Nanobody Recognition of a Putative Pre-16S rRNA Nuclease

The surface that this nanobody covers on its target, a putative bacterial pre-16S rRNA nuclease, consists of two helical stretches and a neighbouring strand, where hydrophobic side chains lie among charged ones. All structures and outcomes described here are predictions from a model and have not been checked by experiment.

The target sequence is: MGRILGIDYGEKRVGIAITNPLNIPMPLETVSSDRIMHRIEELLNEYEIDLIVVGNPMEGKRREMVERFIEKLKSNVKVKVVEWDESFTSRRAEEVMRKMKKKPSKDRGAVDRIAASIILEEYLSSN

The starting nanobody is: EVQLVESGGGVVQPGGSLRLSCVASRITYPIFILAWYRQTPGNQRDWLATILGSGFTLYADSVKGRFTVSRDNAKNTVYLQMNSLRPEDTALYYCRDEIRDYWGQGTLVTVSS

Co-folded model of the target and the binder:
Amino acid sequence: MGRILGIDYGEKRVGIAITNPLNIPMPLETVSSDRIMHRIEELLNEYEIDLIVVGNPMEGKRREMVERFIEKLKSNVKVKVVEWDESFTSRRAEEVMRKMKKKPSKDRGAVDRIAASIILEEYLSSN
Amino acid sequence: EVQLVESGGGVVQPGGSLRLSCVASRITYPIFILAWYRQTPGNQRDWLATILGSGFTLYADSVKGRFTVSRDNAKNTVYLQMNSLRPEDTALYYCRDEIRDYWGQGTLVTVSS
Repeated sequence: MGRILGIDYGEKRVGIAITNPLNIPMPLETVSSDRIMHRIEELLNEYEIDLIVVGNPMEGKRREMVERFIEKLKSNVKVKVVEWDESFTSRRAEEVMRKMKKKPSKDRGAVDRIAASIILEEYLSSN
Repeated sequence: EVQLVESGGGVVQPGGSLRLSCVASRITYPIFILAWYRQTPGNQRDWLATILGSGFTLYADSVKGRFTVSRDNAKNTVYLQMNSLRPEDTALYYCRDEIRDYWGQGTLVTVSS
């Protein structure tokens, strides 16, 4: 059974999550945005990945940036790439994200990779 | 559709402990984002804790350090371990699927001598 990647793409940092063998999204890592394409290529070689899910913000410049990333990704990988429109994110999932962002953290990337895992949880629960 | 059933409520003395369970059924994937709430008569349901599929947790300040949420994904079960219970913890306790917005029926916890 192949794995699914979840991506929370940001201007500076990208959060990555991956499903485990029980099909449960797990936070994996956070990388700089300029390294994401290379890192995805490495992950595709390391894991059997069937699908990449990218969270797509509702509107604004971030949405445009994410859509350009999705187009670039689709052009460079052979696996299926889909977007998860964040307008379908539950209010409680948004509250979890807000609470995490308020807490000081020694690991700044933790919020990003947990956000990627939430993107996958929302996608899998709806599909 | 998801079905959630809470259990483990009961009567306990102040300072005691209880472990609540929330069992999910009729699912293709595990319940991912699940939360515990409680309600006293005449009040809104209060959020207590949230757990993600990965095991990541958040707690309300009122219960942090006393309550612990955990999960057993093989059993589709989420737990609420409640320690150092106080009379003001007396309430009806609910679990909720935060994505699909399903609630369980609740389990009553009474903290009394």

Numbering is sequential along each chain rather than by an antibody scheme. Target residues are labelled as such, and all others belong to the nanobody. Each trial is compared with the baseline, the best design so far, which is initially the starting nanobody.

The first trial is I33T+G53L+I99L. I33 in CDR1 and G53 in CDR2 both make backbone hydrogen bonds to target E121. I33 also touches target A93, while I99 in CDR3 rests on target E121, E122 and S125. The combination is predicted to be severely damaging. No reliable pose emerges, and although all three edits surround one glutamate, none can be singled out.

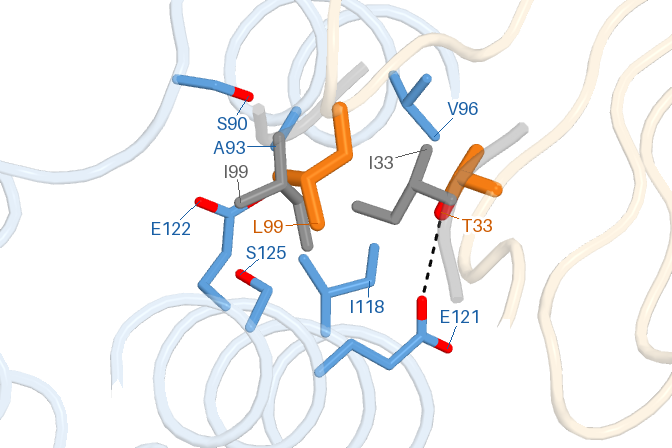
I99L and I33T near target A93, E121, E122 and S125, with old side chains gray, new ones orange and target residues blue. Each close-up shows one of several predicted models, with close polar atoms joined by dashes; some don't hold up in repeat predictions, and the text doesn't count them.

T50N+L52K edits CDR2, where T50 grazes target V96 and L52 lies against target I118. Computed binding goes down sharply, and the model cannot place the nanobody with confidence. Putting an amide and a charge beside hydrophobic residues plausibly costs more in lost hydration than it returns.

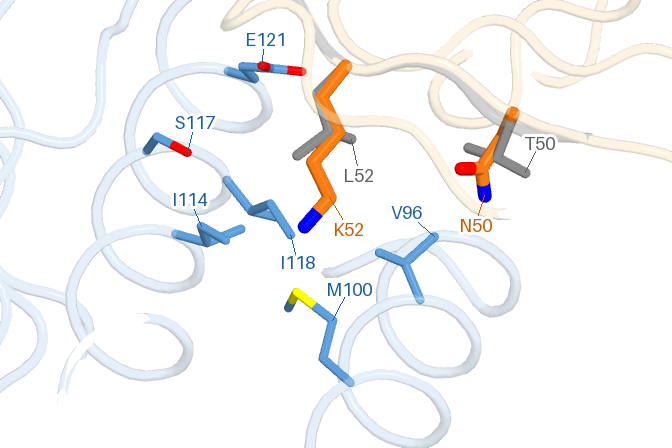
L52K and T50N, overlaid on the earlier pose, near target V96 and I118.

In G53E+L58Y+R100S, the original residues supply the G53 bond to target E121, the packing of CDR2's L58 against target V96 and K99, and a marginal contact from CDR3's R100 to target S125. The variant is far less likely to bind, by the model. Its pose is uncertain; repulsion between E53 and target E121 is one possible cause.

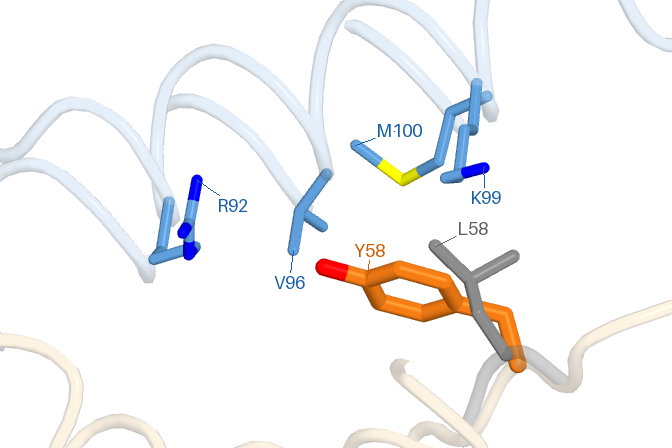
L58Y, overlaid on the earlier pose, near target V96 and K99.

F32N replaces a CDR1 ring that lies across target P25, E121 and L124. The modelled interface deteriorates. N32 keeps the first two contacts but misses target L124, while I33 loses its hydrogen bond and its contact with target A93, and L58 leaves target V96. A small polar residue probably fills this site too poorly to steady its neighbours.

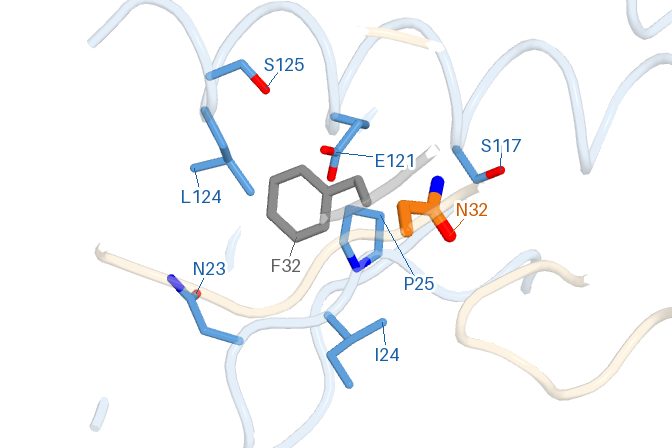
F32N beside target P25, E121 and L124.

T50H+L58F alters two residues facing target V96: T50 brushes it, and L58 contacts both it and target K99. The pair is predicted to be highly damaging, leaving no dependable pose. Two rigid rings may crowd this part of the helix, although either could be responsible.

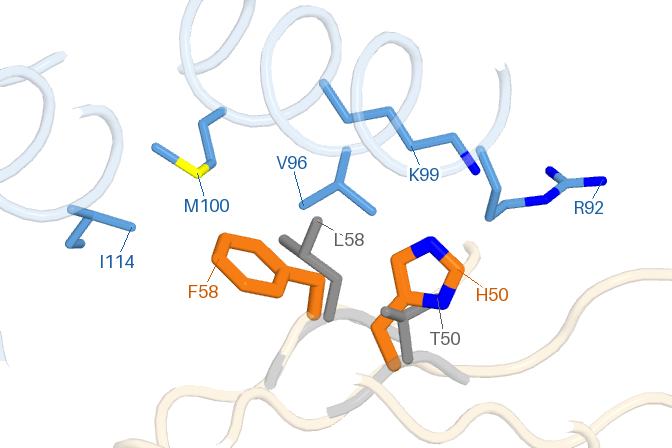
L58F and T50H near target R92, V96 and K99.

P30R+I31L+F32Y changes three consecutive CDR1 residues. P30 touches target I24, I31 has no steady partner, and F32 covers target P25, E121 and L124. The modelled interface improves, and this design becomes the baseline. Y32 retains the ring's contacts and adds a hydrogen bond to the backbone of target N23, presumably through its hydroxyl. R30 still meets target I24, L31 stays out of contact, and I33 shifts from target A93 onto E121. The new bond is an attractive explanation, but this trial cannot apportion the credit.

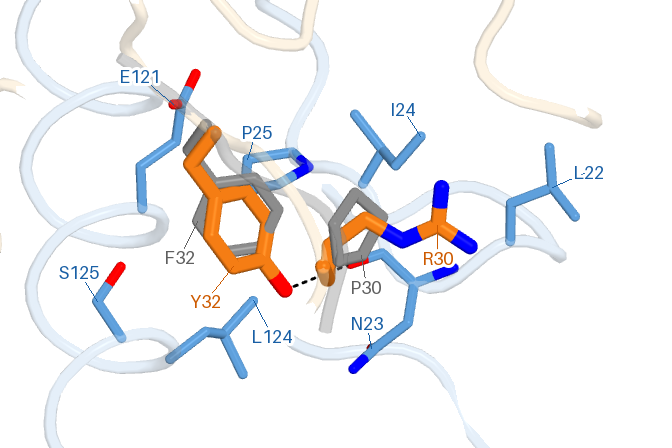
F32Y and P30R near target N23, I24, P25 and L124.

The next trial is T50I+T57S, both in CDR2. T50 now sits against target V96, while T57 only skims target K103. Computed binding goes up, and both edits are carried forward. I50 reaches target R92 as well as V96, and S57 has no lasting contact. F56 gains target V96, although framework W47 loses target K99. Isoleucine may suit the valine and the arginine's hydrocarbon stem better than threonine does, but neither edit is tried alone.

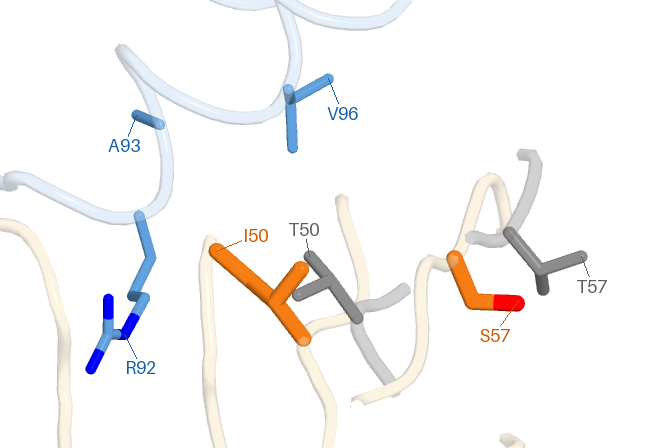
T50I and T57S, with target R92, A93 and V96.

G53K adds a long cationic side chain to the glycine whose backbone bonds to target E121. The nanobody becomes much less likely to bind, by the model, and has no credible pose. Since a charge complementary to the glutamate does not help, the constraint is probably space or backbone geometry.

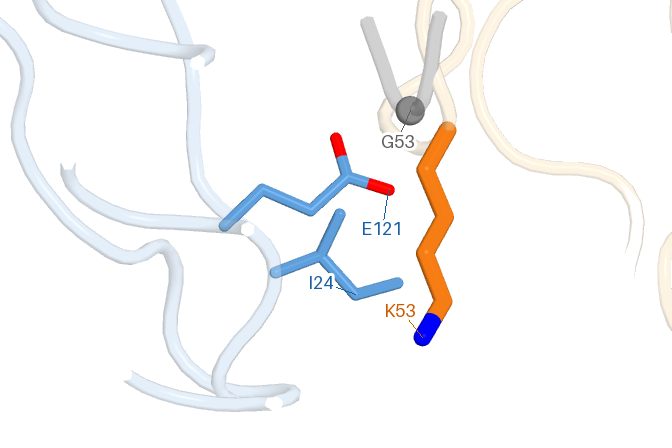
G53K near target I24 and E121.

L34M concerns a CDR1 residue with no steady target contact. The edit is predicted to be advantageous and joins the baseline. M34 makes no steady contact either, so the contacts do not explain the gain; an effect on the loop's internal support is conceivable.

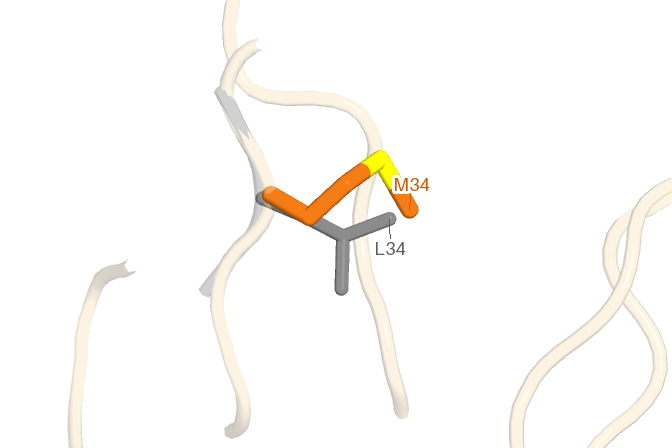
L34M, with no target residue close enough to be drawn.

In Y32H+S54H+F56W, the outgoing Y32 bonds to target N23 and by now touches target I24, P25, E121, L124 and S125. In CDR2, S54 meets target M26 and P27, and F56 covers target V96, M100 and I114. The modelled interface deteriorates markedly. H54 and W56 keep their predecessors' partners, but H32 loses the hydrogen bond and target I24 and P25. That retreat from the strand may account for the decline, though the two bulkier residues could contribute.

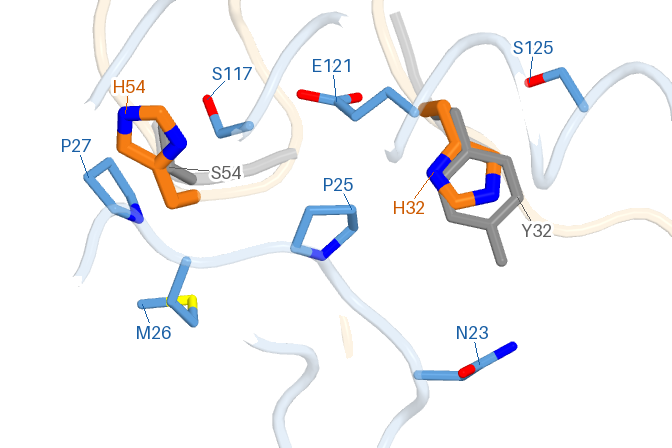
Y32H and S54H near target N23, P25, M26 and P27.

G53Y+F56Y edits the glycine bonded to target E121 and the ring on target V96, M100 and I114. Computed binding goes down steeply, with no trustworthy pose. Bulk at position 53 could suffice, and the hydroxyl of Y56 may also be unwelcome in a hydrophobic patch.

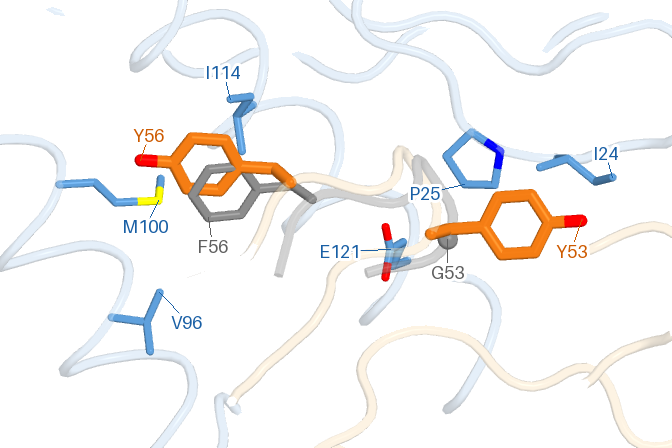
F56Y and G53Y near target V96, M100, I114 and E121.

R30E reverses the charge of the residue resting on target I24. A strongly damaging effect is predicted. E30 hardly reaches that isoleucine, and in CDR3, E98 loses its packing against target R92 and I99 against target E121. A shorter, anionic side chain may cover the isoleucine poorly and let the whole nanobody shift.

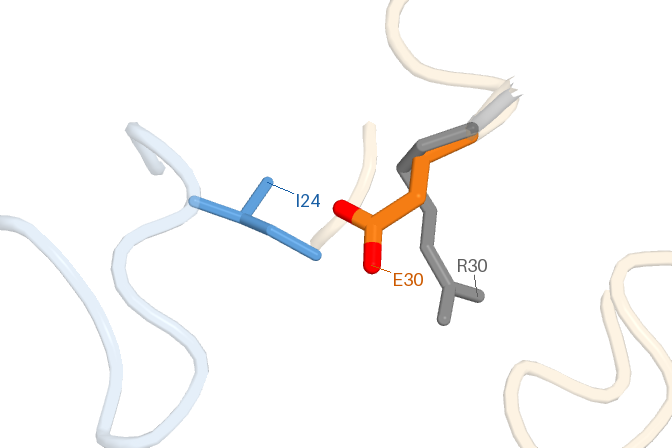
R30E beside target I24, with the old binder overlaid on the new pose.

G53L, now on its own, again replaces the glycine bonded to target E121. The variant is far less likely to bind, by the model. L53 keeps that bond and touches target I24 and E121, and framework Y37 gains a hydrogen bond to target R92. However, R30 and Y32 both lose target I24, the Y32 bond to target N23 disappears, and framework K64 approaches the like-charged target K103. The leucine appears to displace CDR1, consistent with a site too tight for any replacement tried.

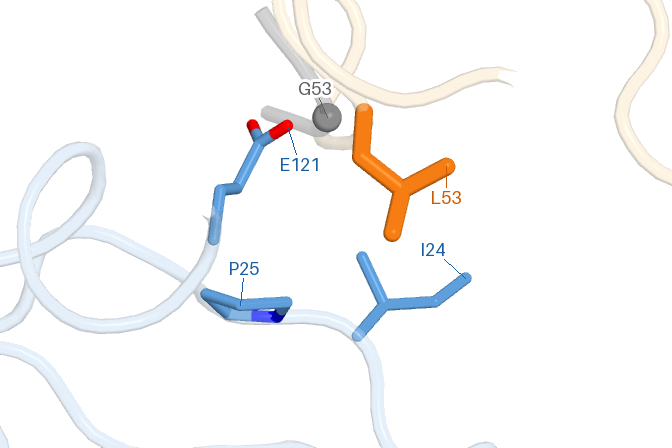
G53L among target I24, P25 and E121.

Y32F+S54N edits the tyrosine bonded to target N23 and the serine against target M26 and P27. The modelled interface deteriorates greatly. Both positions keep their packing partners, but F32 cannot make the hydrogen bond, and K64 again nears target K103. This fits a role for the hydroxyl, although N54 may share the blame.

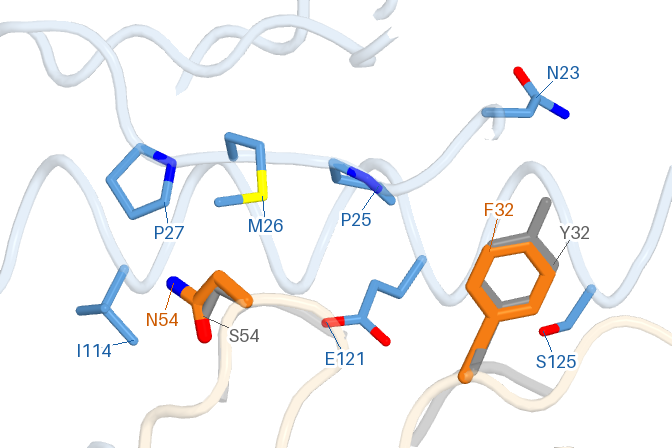
Y32F and S54N near target N23, P25, M26 and P27.

R30H+I33T+L52I changes R30, which rests on target I24; I33, which now touches target I118 and E121 and bonds to the latter; and L52, also on target I118. Computed binding goes down by a wide margin. H30 only brushes target L22, N23 and I24. T33 adds a hydrogen bond to target E121 but gives up the isoleucine's packing, I52 retains target I118, and Y32 loses target S125. The extra bond seemingly cannot offset the reduced nonpolar contact.

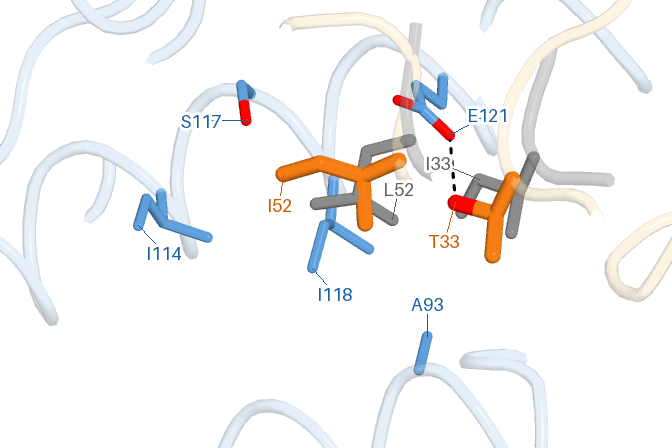
L52I and I33T near target I118 and E121.

R30P restores the starting proline in place of the arginine on target I24. The edit is predicted to be damaging, though less so than R30E. P30 touches target N23 and I24, but Y32 loses target I24, F56 loses target V96, and R100 loses target S125. Arginine thus appears useful in its own right, perhaps because its long, flexible side chain lets the other residues settle.

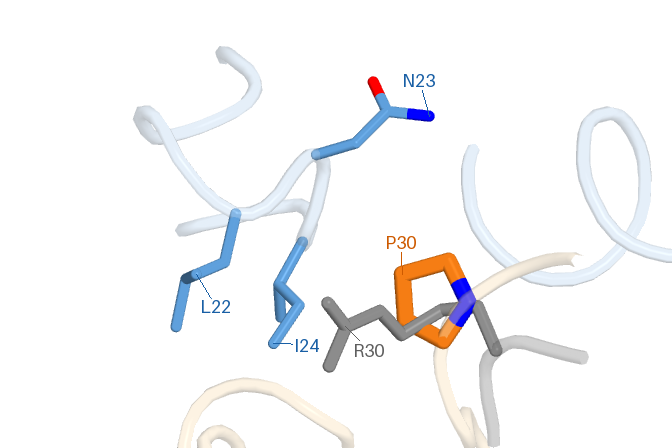
R30P near target L22, N23 and I24.

The best design overall carries P30R+I31L+F32Y+L34M+T50I+T57S. It has a confidently modelled interface and is far more likely to bind, by the model, than the starting nanobody.

Its sequence is: EVQLVESGGGVVQPGGSLRLSCVASRITYRLYIMAWYRQTPGNQRDWLAIILGSGFSLYADSVKGRFTVSRDNAKNTVYLQMNSLRPEDTALYYCRDEIRDYWGQGTLVTVSS

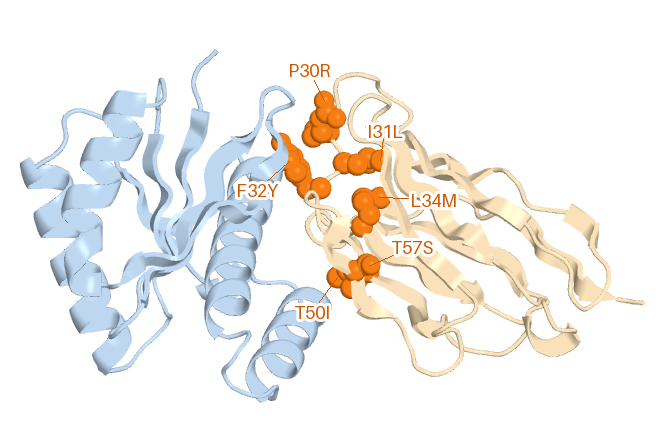
The final complex, with the target pale blue, the nanobody pale orange and side chains that differ from the start as orange spheres.

The predictions favor a binder organised around target E121, with backbone hydrogen bonds from I33 and G53 and packing from I99. Toward the strand, they favor arginine at position 30 against target I24 and tyrosine at 32, whose ring covers target P25 and L124 while it bonds to target N23. Along the helices, the preferred design uses hydrophobic side chains: I33 and L52 on target I118, I50 on target R92 and V96, F56 on target V96, M100 and I114, and L58 on target V96 and K99. Methionine is favored at 34 despite lacking steady contact.

The model argues most clearly against replacing G53, placing an acid at 30, or putting a small polar residue at 32. On the weaker evidence of combined edits, it also discourages enlarging S54 and bringing polar groups or added aromatic bulk to the hydrophobic patch on the helices.